# Side-chain swaps in a nanobody against a Lactobacillus helicase domain

A tyrosine on a glutamate-rich helical stretch is the landmark of this site on the target, a helicase C-terminal domain protein from Lactobacillus. The binder is a nanobody (VHH). All structures and binding effects described here are inferred by computation, not observed in experiments.

Target sequence: MIKQIKQILDMKKPLLIFVPRIKELPAYEEYISSIFKASKIVSVYAGDKDRQAKVASFRKREIDILLTTTILERGVTFKHVQVIVIAADDPIYNTPSLVQIAGRVGRSADDRDGLVLFCYHKYTKSIREAMRQIRMMNR

Starting nanobody: QVQLQESGGGLVQAGGSLRLSCAASGNPDDTLLIGWYRQAPGKEREFVAAILLSYLTNYADSVKGRFTISRDNAKNTVYLQMNSLKPEDTAVYYCASKGRKYWGQGTQVTVSS

Predicted complex (target, then binder):
């Protein structure tokens, strides 16, 4: 995981990291910030009153890494965004949610190197089925 | 509030091993990320290792391959296994949590050549 984050930041691409639980979000933010001290890292959650401003700053490349527990604006993609899902084996994630999260990656005919990384300890049926559906959508 | 108590420091010969413990108590949401830091005399406190929950770890380059951080969630205790110790590892070792707001009192590690 850390190696992939470093590669994305070195390429100056925006990174969206999904965290399964709101109460763990500050600890993940601190952990990643302690490793990537030069990067601007912000977290957002569903009840966050600053959510729209944080998302706007991320779209403007003013924030390098956005950590979120929630699927952001429906139907909106971020150009060149890379996606990491931490603890993708957490029971809070199911196949539809993992597929929807993976759909956030910014891909175009000019940039086909968009990353979707699922981090897990157990290769669950939900992860396997989500990866199958994602591969079928990408052909 | 969080209280952190280090233990396991001591005097050891170069090439030896030592295991430090950081017992954490108080608000569990403030102890999810625990890090080890060290300070040699006349030097700034430096990062050694950190663990998030029980599995996400990070190490300073100077200790990679020699030190291992781990966590016992039932005891809410973080361990630092220090192998192949060198004289330059001599320092007071501190554990910290919640953006380095809470610190333990420190434990002395002395590595003789």
């Amino acid at each position: 995981m850390i190696k992939q984050i470093k590669q994305i930041l070195d390429m100056k691409k925006p990174l969206l990291i999904f965290v399964p639980r709101i109460k763990e979000l500050p600890a993940y933010e601190e952990y990643i910030s302690s490793i990537f001290k030069a990067s601007k890292i912000v977290s957002v959650y569903a009840g966050d009153k600053d959510r729209q401003a944080k998302v706007a700053s991320f779209r403007k490349r003013e924030i390098d890494i956005l950590l979120t527990t929630t699927i952001l604006e429906r139907g909106v993609t971020f150009k060149h965004v890379q996606v990491i899902v931490i603890a993708a084996d957490d029971p809070i994630y199911n196949t539809p949610s993992l597929v929807q999260i993976a759909g956030r990656v910014g891909r175009s005919a000019d940039d086909r190197d968009g990353l979707v990384l699922f981090c897990y300890h157990k290769y669950t049926k939900s992860i396997r089925e989500a990866m199958r559906q994602i591969r079928m959508m990408n052909r | 509030q969080v209280q952190l108590q280090e233990s396991g420091g001591g005097l050891v010969q170069a090439g030896g091993s030592l295991r430090l413990s950081c017992a954490a108590s108080g608000n569990p949401d403030d102890t999810l990320l625990i890090g080890w830091y060290r300070q040699a005399p006349g030097k700034e406190r430096e990062f050694v290792a950190a663990i998030l929950l029980s599995y996400l770890t990070n190490y300073a380059d100077s200790v990679k391959g020699r030190f291992t951080i781990s966590r016992d969630n039932a005891k809410n205790t973080v361990y630092l296994q220090m192998n192949s110790l060198k004289p330059e590892d001599t320092a007071v070792y501190y554990c910290a949590s919640k953006g380095r707001k809470y610190w333990g009192q420190g434990t002395q590690v002395t590595v003789s050549s």

Residues are numbered sequentially along each chain, not by an antibody scheme. The tyrosine is target Y31, initially contacted by binder L33 in CDR1 and by L52, L56, T57 and N58 in CDR2. Each trial is compared with the parent sequence, the best design up to that point.

## Trial 1: G99→K

The CDR3 swap G99→K is predicted to improve binding and is carried forward. Glycine makes a backbone hydrogen bond to target E30, whereas lysine finds no stable partner, so its own contacts do not explain the gain. Elsewhere, CDR1 loses some packing, while binder L53, S54 and Y55 gain contacts with target E24, H121 and I86, respectively.

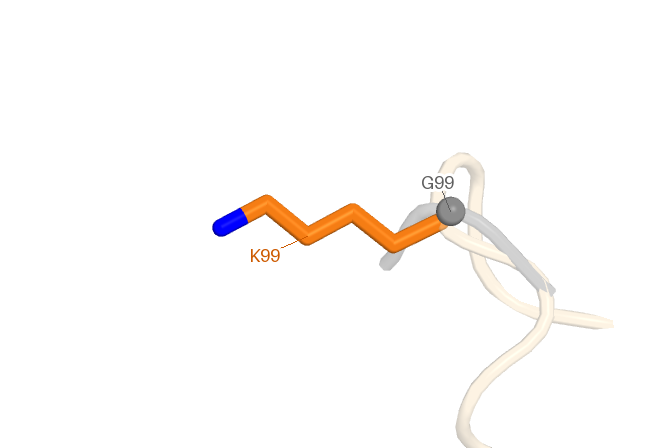
G99→K, with the old binder overlaid on the new pose, the old residue gray and the new orange; target residues, otherwise blue, are too distant to be drawn. Each close-up shows one of several predicted models, with close polar atoms joined by dashes; only those that persist from model to model count as bonds in the text.

## Trial 2: L52→R

L52→R in CDR2 is strongly disfavored by the calculation, and leucine stays. It lies against target A27, Y28 and Y31, while the arginine variant cannot be placed reliably. This largely nonpolar patch probably offers little compensation for burying a charge.

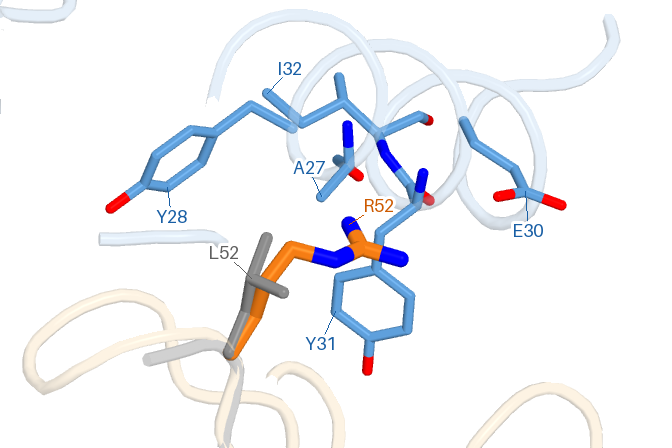
L52→R, overlaid on the earlier pose, among target A27, Y28, E30, Y31 and I32.

## Trial 3: L33→Y

L33→Y leaves predicted binding about the same and is not adopted. Leucine touches only target Y31; tyrosine also reaches target A27 and E30 and hydrogen-bonds to S34. The pose shifts, adding CDR1 contacts at the expense of CDR2 contacts, and the two effects may cancel.

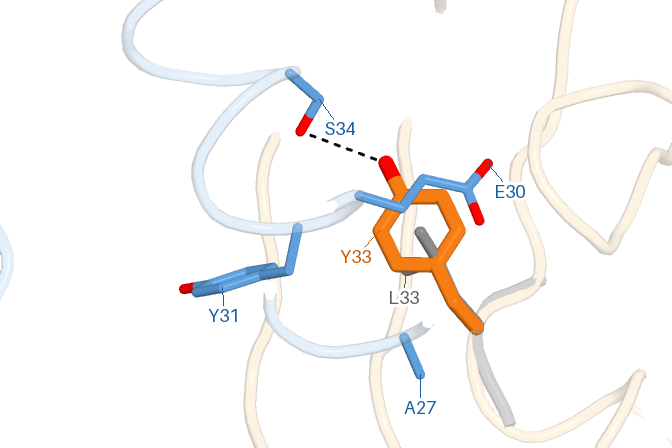
L33→Y beside target A27, E30, Y31 and S34, with the old binder overlaid on the new pose.

## Trial 4: L52→M, S54→L, Y55→F and L56→I

Together, L52→M, S54→L, Y55→F and L56→I are computed to be highly unfavorable, and all are discarded. No dependable pose emerges. Phenylalanine lacks the hydroxyl that can bond binder Y55 to target D89, and the swaps at 52 and 56 reshape side chains resting on target Y28 and Y31. No single swap can be blamed.

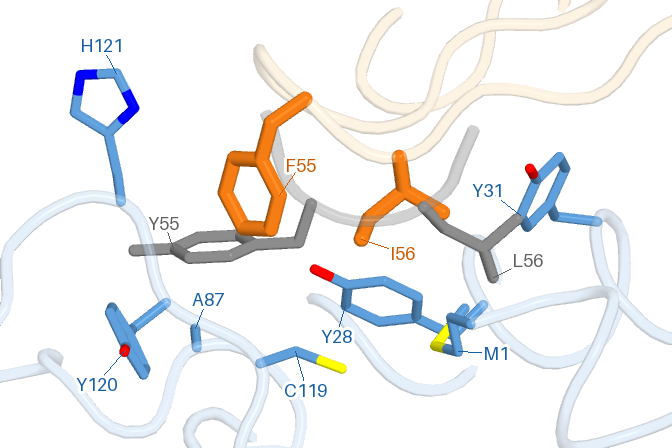
Y55→F and L56→I near target M1, Y28, Y31, Y120 and H121.

## Trial 5: L53→F

L53→F is favored by the calculation and enters the parent sequence. Phenylalanine keeps leucine's contacts with target E24 and Y28 and adds target A27. Its broad, flat ring plausibly covers this helical surface more fully.

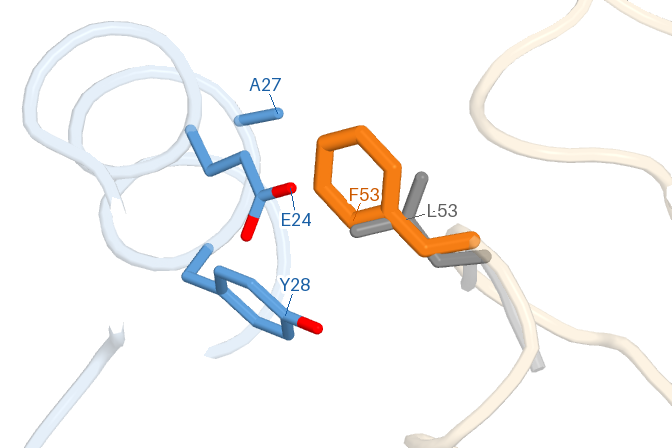
L53→F against target E24, A27 and Y28.

## Trial 6: S54→N

S54→N is computed to be roughly neutral, so serine remains. The backbone hydrogen bond to target H121 survives, but serine's other bond to that histidine disappears, as does the contact between binder Y55 and target Y120. Neither seems to matter much here.

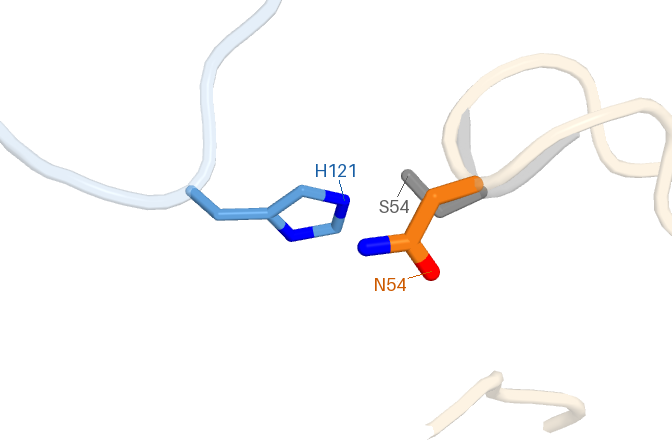
S54→N next to target H121.

## Trial 7: L56→A

L56→A is predicted to impair binding and is dropped. Leucine nestles among target M1, I2, Y28, Y31 and I32, of which alanine reaches only Y31. The nanobody shifts, and its S54 loses its bonds to target H121. A methyl group is probably too small for this hydrophobic cluster.

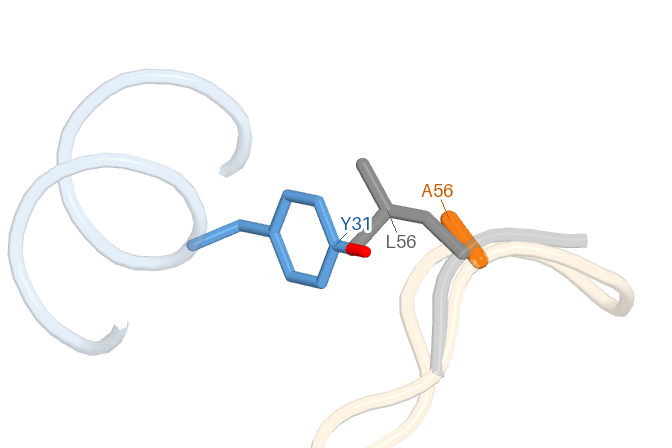
L56→A beside target Y31, with the old binder overlaid on the new pose.

## Trial 8: L56→W

L56→W is inferior by the score, and leucine is retained. Tryptophan still meets target M1 and Y31 but trades I2, Y28 and I32 for I86 and C119 as the pose moves. With smaller and larger replacements both disfavored, fit appears to count for more than hydrophobic bulk.

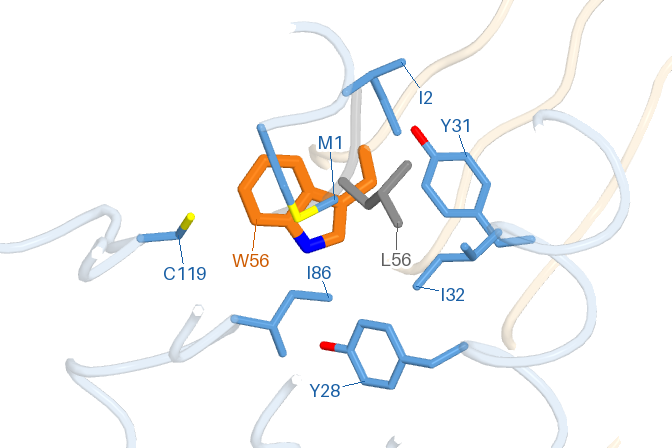
L56→W among target M1, I2, Y28, Y31, I32, I86 and C119.

## Trial 9: L32→N, L33→Y, Y55→R and L56→G

The combination of L32→N, L33→Y, Y55→R and L56→G is predicted to impair binding severely and is set aside. The variant has no trustworthy placement. Removing the leucine side chain at binder position 56 is a plausible contributor, given the alanine result, but the effects cannot be separated.

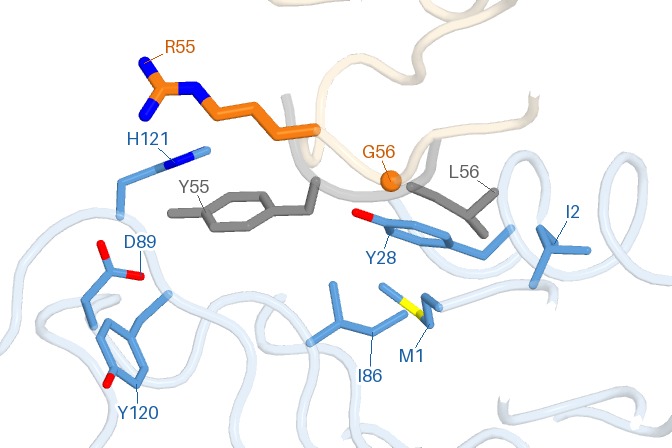
Y55→R and L56→G, overlaid on the earlier pose, near target M1, Y28, D89 and H121.

## Trial 10: Y55→G

Y55→G is computed to be favorable and is kept. Tyrosine lies against target I86, A87, D89, Y120 and H121 and hydrogen-bonds to D89; glycine makes no lasting contact. The pose shifts: binder S54 loses its bonds to target H121, binder D29 forms a salt bridge with target K23, and binder L32 meets target E24. Despite its many contacts, the tyrosine may have held the nanobody in a less favorable orientation.

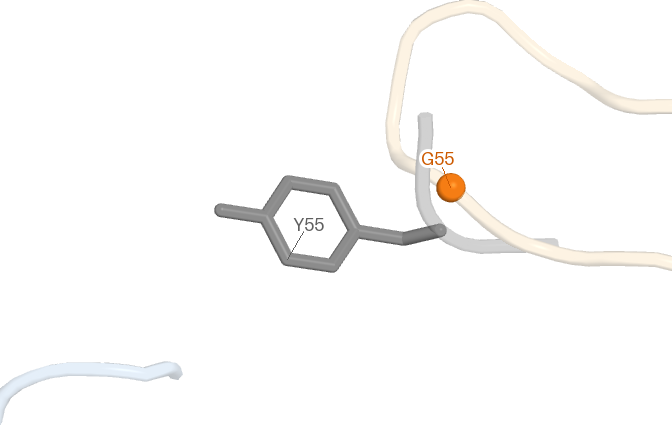
Y55→G, with the old binder overlaid on the new pose and no target residue near enough to draw.

## Trial 11: L33→V

L33→V is far inferior by the score and is not taken forward. In the current pose leucine spans target A27, E30 and Y31, but valine misses Y31. Binder D29, L32 and L52 also lose packing. The shorter, β-branched side chain probably cannot reach the tyrosine, which may loosen the surrounding interface.

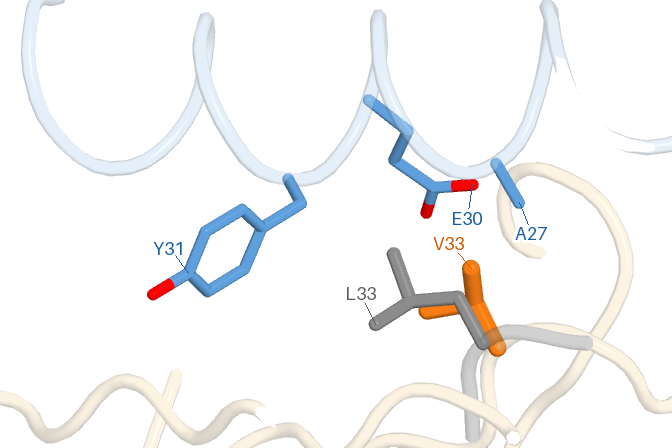
L33→V with target A27, E30 and Y31.

## Trial 12: K98→A

K98→A in CDR3 is disfavored by the calculation, leaving the parent sequence unchanged. Both side chains only graze target E30, so direct contacts do not explain the result. The cost may be indirect, as binder L32, L33 and K99 lose their packing against target A27, Y31 and E30, respectively.

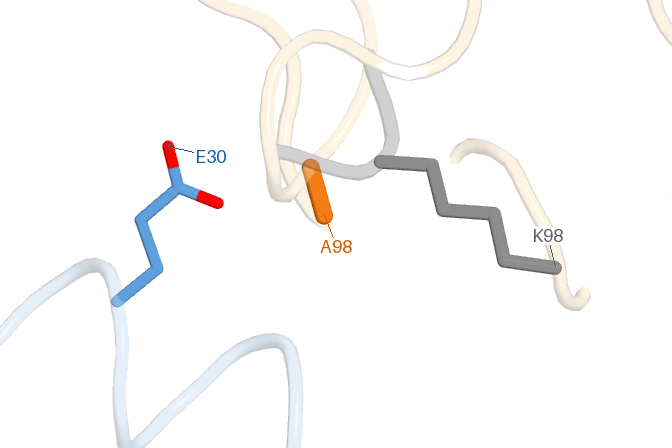
K98→A near target E30.

## Trial 13: L33→Y, S54→N, K98→A and R100→K

The set L33→Y, S54→N, K98→A and R100→K is superior by the score, and all four join the parent sequence. Binder Y33 covers target A27, E30 and Y31, as leucine does. The other three positions go from glancing to definite contact: N54 hydrogen-bonds to target Y28, A98 rests on target P26, and K100 forms a salt bridge with target E30.

The first three swaps are neutral or unfavorable when made singly, but that does not establish R100→K as the cause. It is never tried alone, and the single swaps at 33 and 54 belong to earlier parents with a different pose.

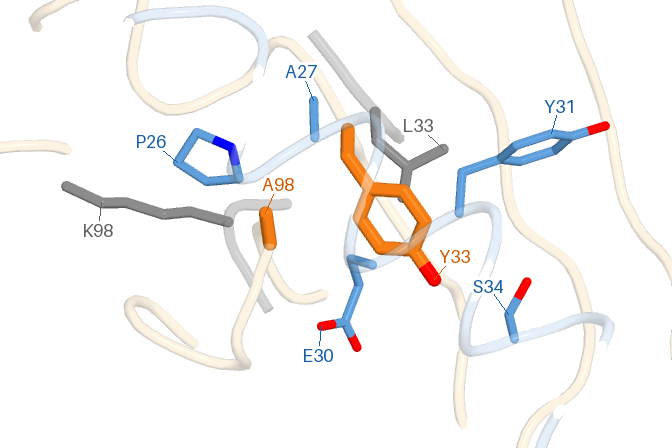
L33→Y and K98→A with target P26, A27, E30, Y31 and S34.

## Trial 14: Y33→K

Y33→K is predicted to impair binding greatly, so tyrosine stays. Its ring covers target A27, E30 and Y31, whereas the lysine variant yields no reliable complex. Although target E30 offers an opposite charge, this position seems to need a substantial nonpolar surface, which leucine and tyrosine supply better than valine or lysine.

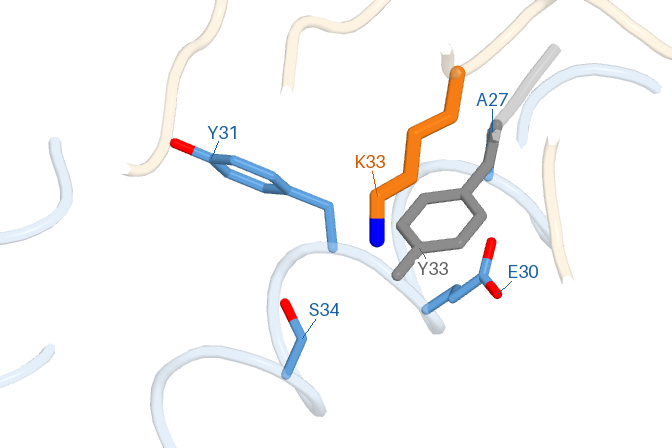
Y33→K near target A27, E30, Y31 and S34.

## Trial 15: N58→S

N58→S is about level with the parent sequence in the calculation and is not adopted. Asparagine hydrogen-bonds to both the backbone and side chain of target S34 and touches target I35. Serine keeps a bond to S34 and the I35 contact while adding target Y31, apparently an even exchange.

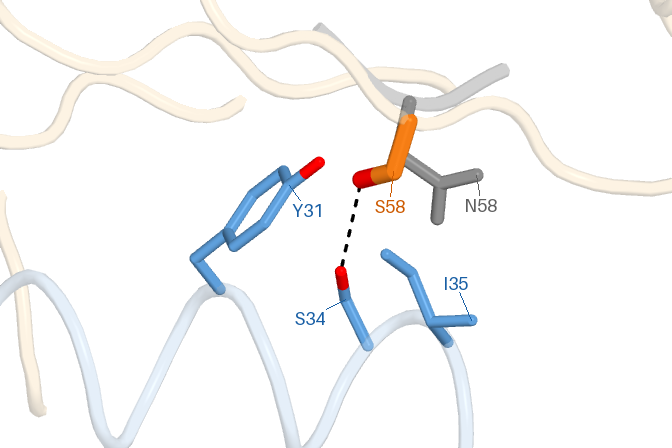
N58→S beside target Y31, S34 and I35.

## Trial 16: N54→F

N54→F is computed to be unfavorable and is discarded. The hydrogen bond to target Y28 gives way to a marginal contact, so the ring seems to remove a polar interaction without supplying useful packing. Binder K100 also loses its salt bridge to target E30, and binder L32 its contact with target K23.

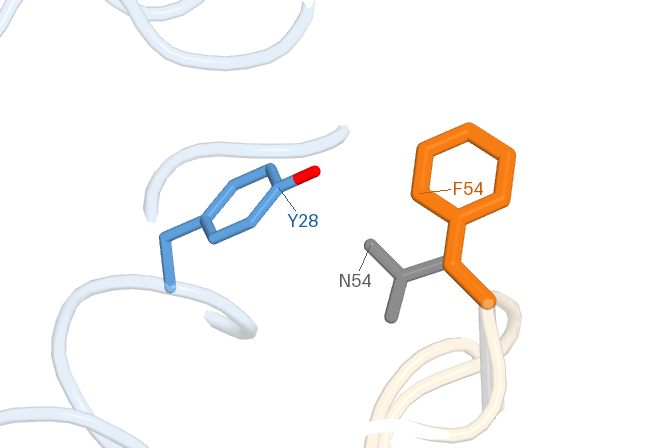
N54→F next to target Y28.

## Trial 17: N58→Y

The calculation disfavors N58→Y, and asparagine remains. Tyrosine lies against target S34 and I35 but forms neither of asparagine's hydrogen bonds to S34. Its hydroxyl probably sits too far from the binder backbone to replace the short amide.

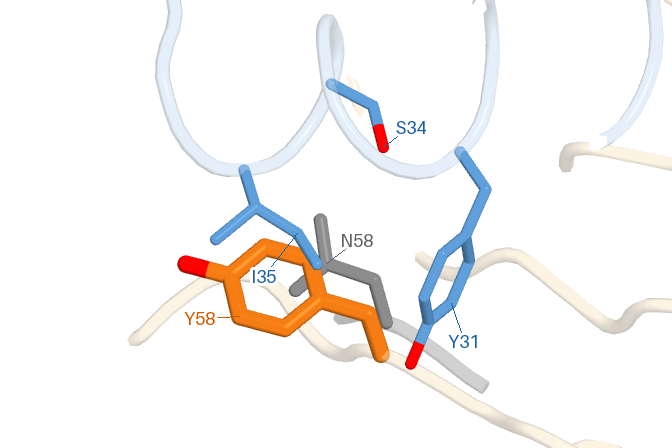
N58→Y with target Y31, S34 and I35.

## Trial 18: N58→D

N58→D is predicted to impair binding, and the parent sequence stands. Aspartate touches target Y31 and I35 but makes no hydrogen bond to S34, while binder F47 and L52 lose contact with target S34 and A27, respectively. Aspartate resembles asparagine in shape, so its charge and lack of a side-chain hydrogen-bond donor are the likely causes.

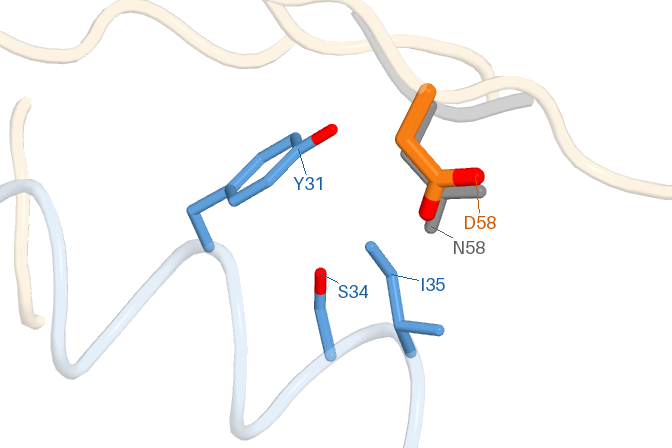
N58→D near target Y31, S34 and I35.

## The resulting design

The best design overall comes from trial 13: QVQLQESGGGLVQAGGSLRLSCAASGNPDDTLYIGWYRQAPGKEREFVAAILFNGLTNYADSVKGRFTISRDNAKNTVYLQMNSLKPEDTAVYYCASAKKKYWGQGTQVTVSS

It carries L33→Y, L53→F, S54→N, Y55→G, K98→A, G99→K and R100→K. It is far superior to the starting nanobody by the score, and its interface is predicted with confidence.

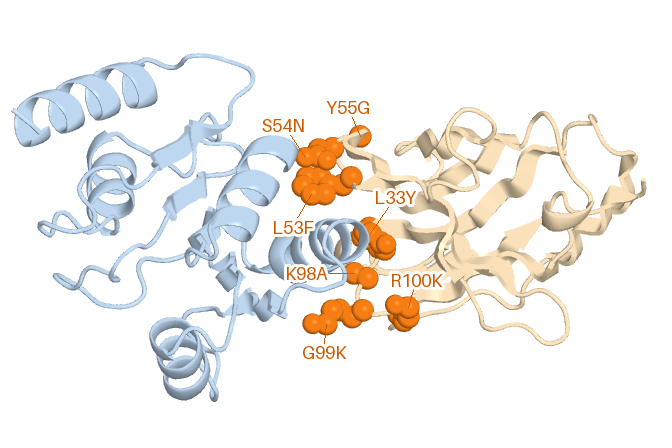
The whole final complex, with the target pale blue, the binder pale orange and side chains that differ from the start as orange spheres.

## What this target wants from a binder

The predictions favor a nonpolar core over target A27, Y28 and Y31, built from leucine or tyrosine at binder position 33, leucine at 52 and phenylalanine at 53. Leucine is also preferred at 56, although its alternatives are tested only in an earlier pose. At 55, glycine is favored over a tyrosine reaching toward target D89 and H121.

Around this core, the models favor short polar side chains: asparagine at 54 for target Y28, and asparagine or serine at 58 for target S34. Complementary charges complete the modelled interface, with binder D29, K99 and K100 pairing with target K23, E29 and E30, though no trial isolates the worth of these salt bridges.

The predictions argue against arginine at 52, lysine or valine at 33, a much smaller or larger residue at 56, and replacements at 54 or 58 that give up the hydrogen bonds to target Y28 or S34.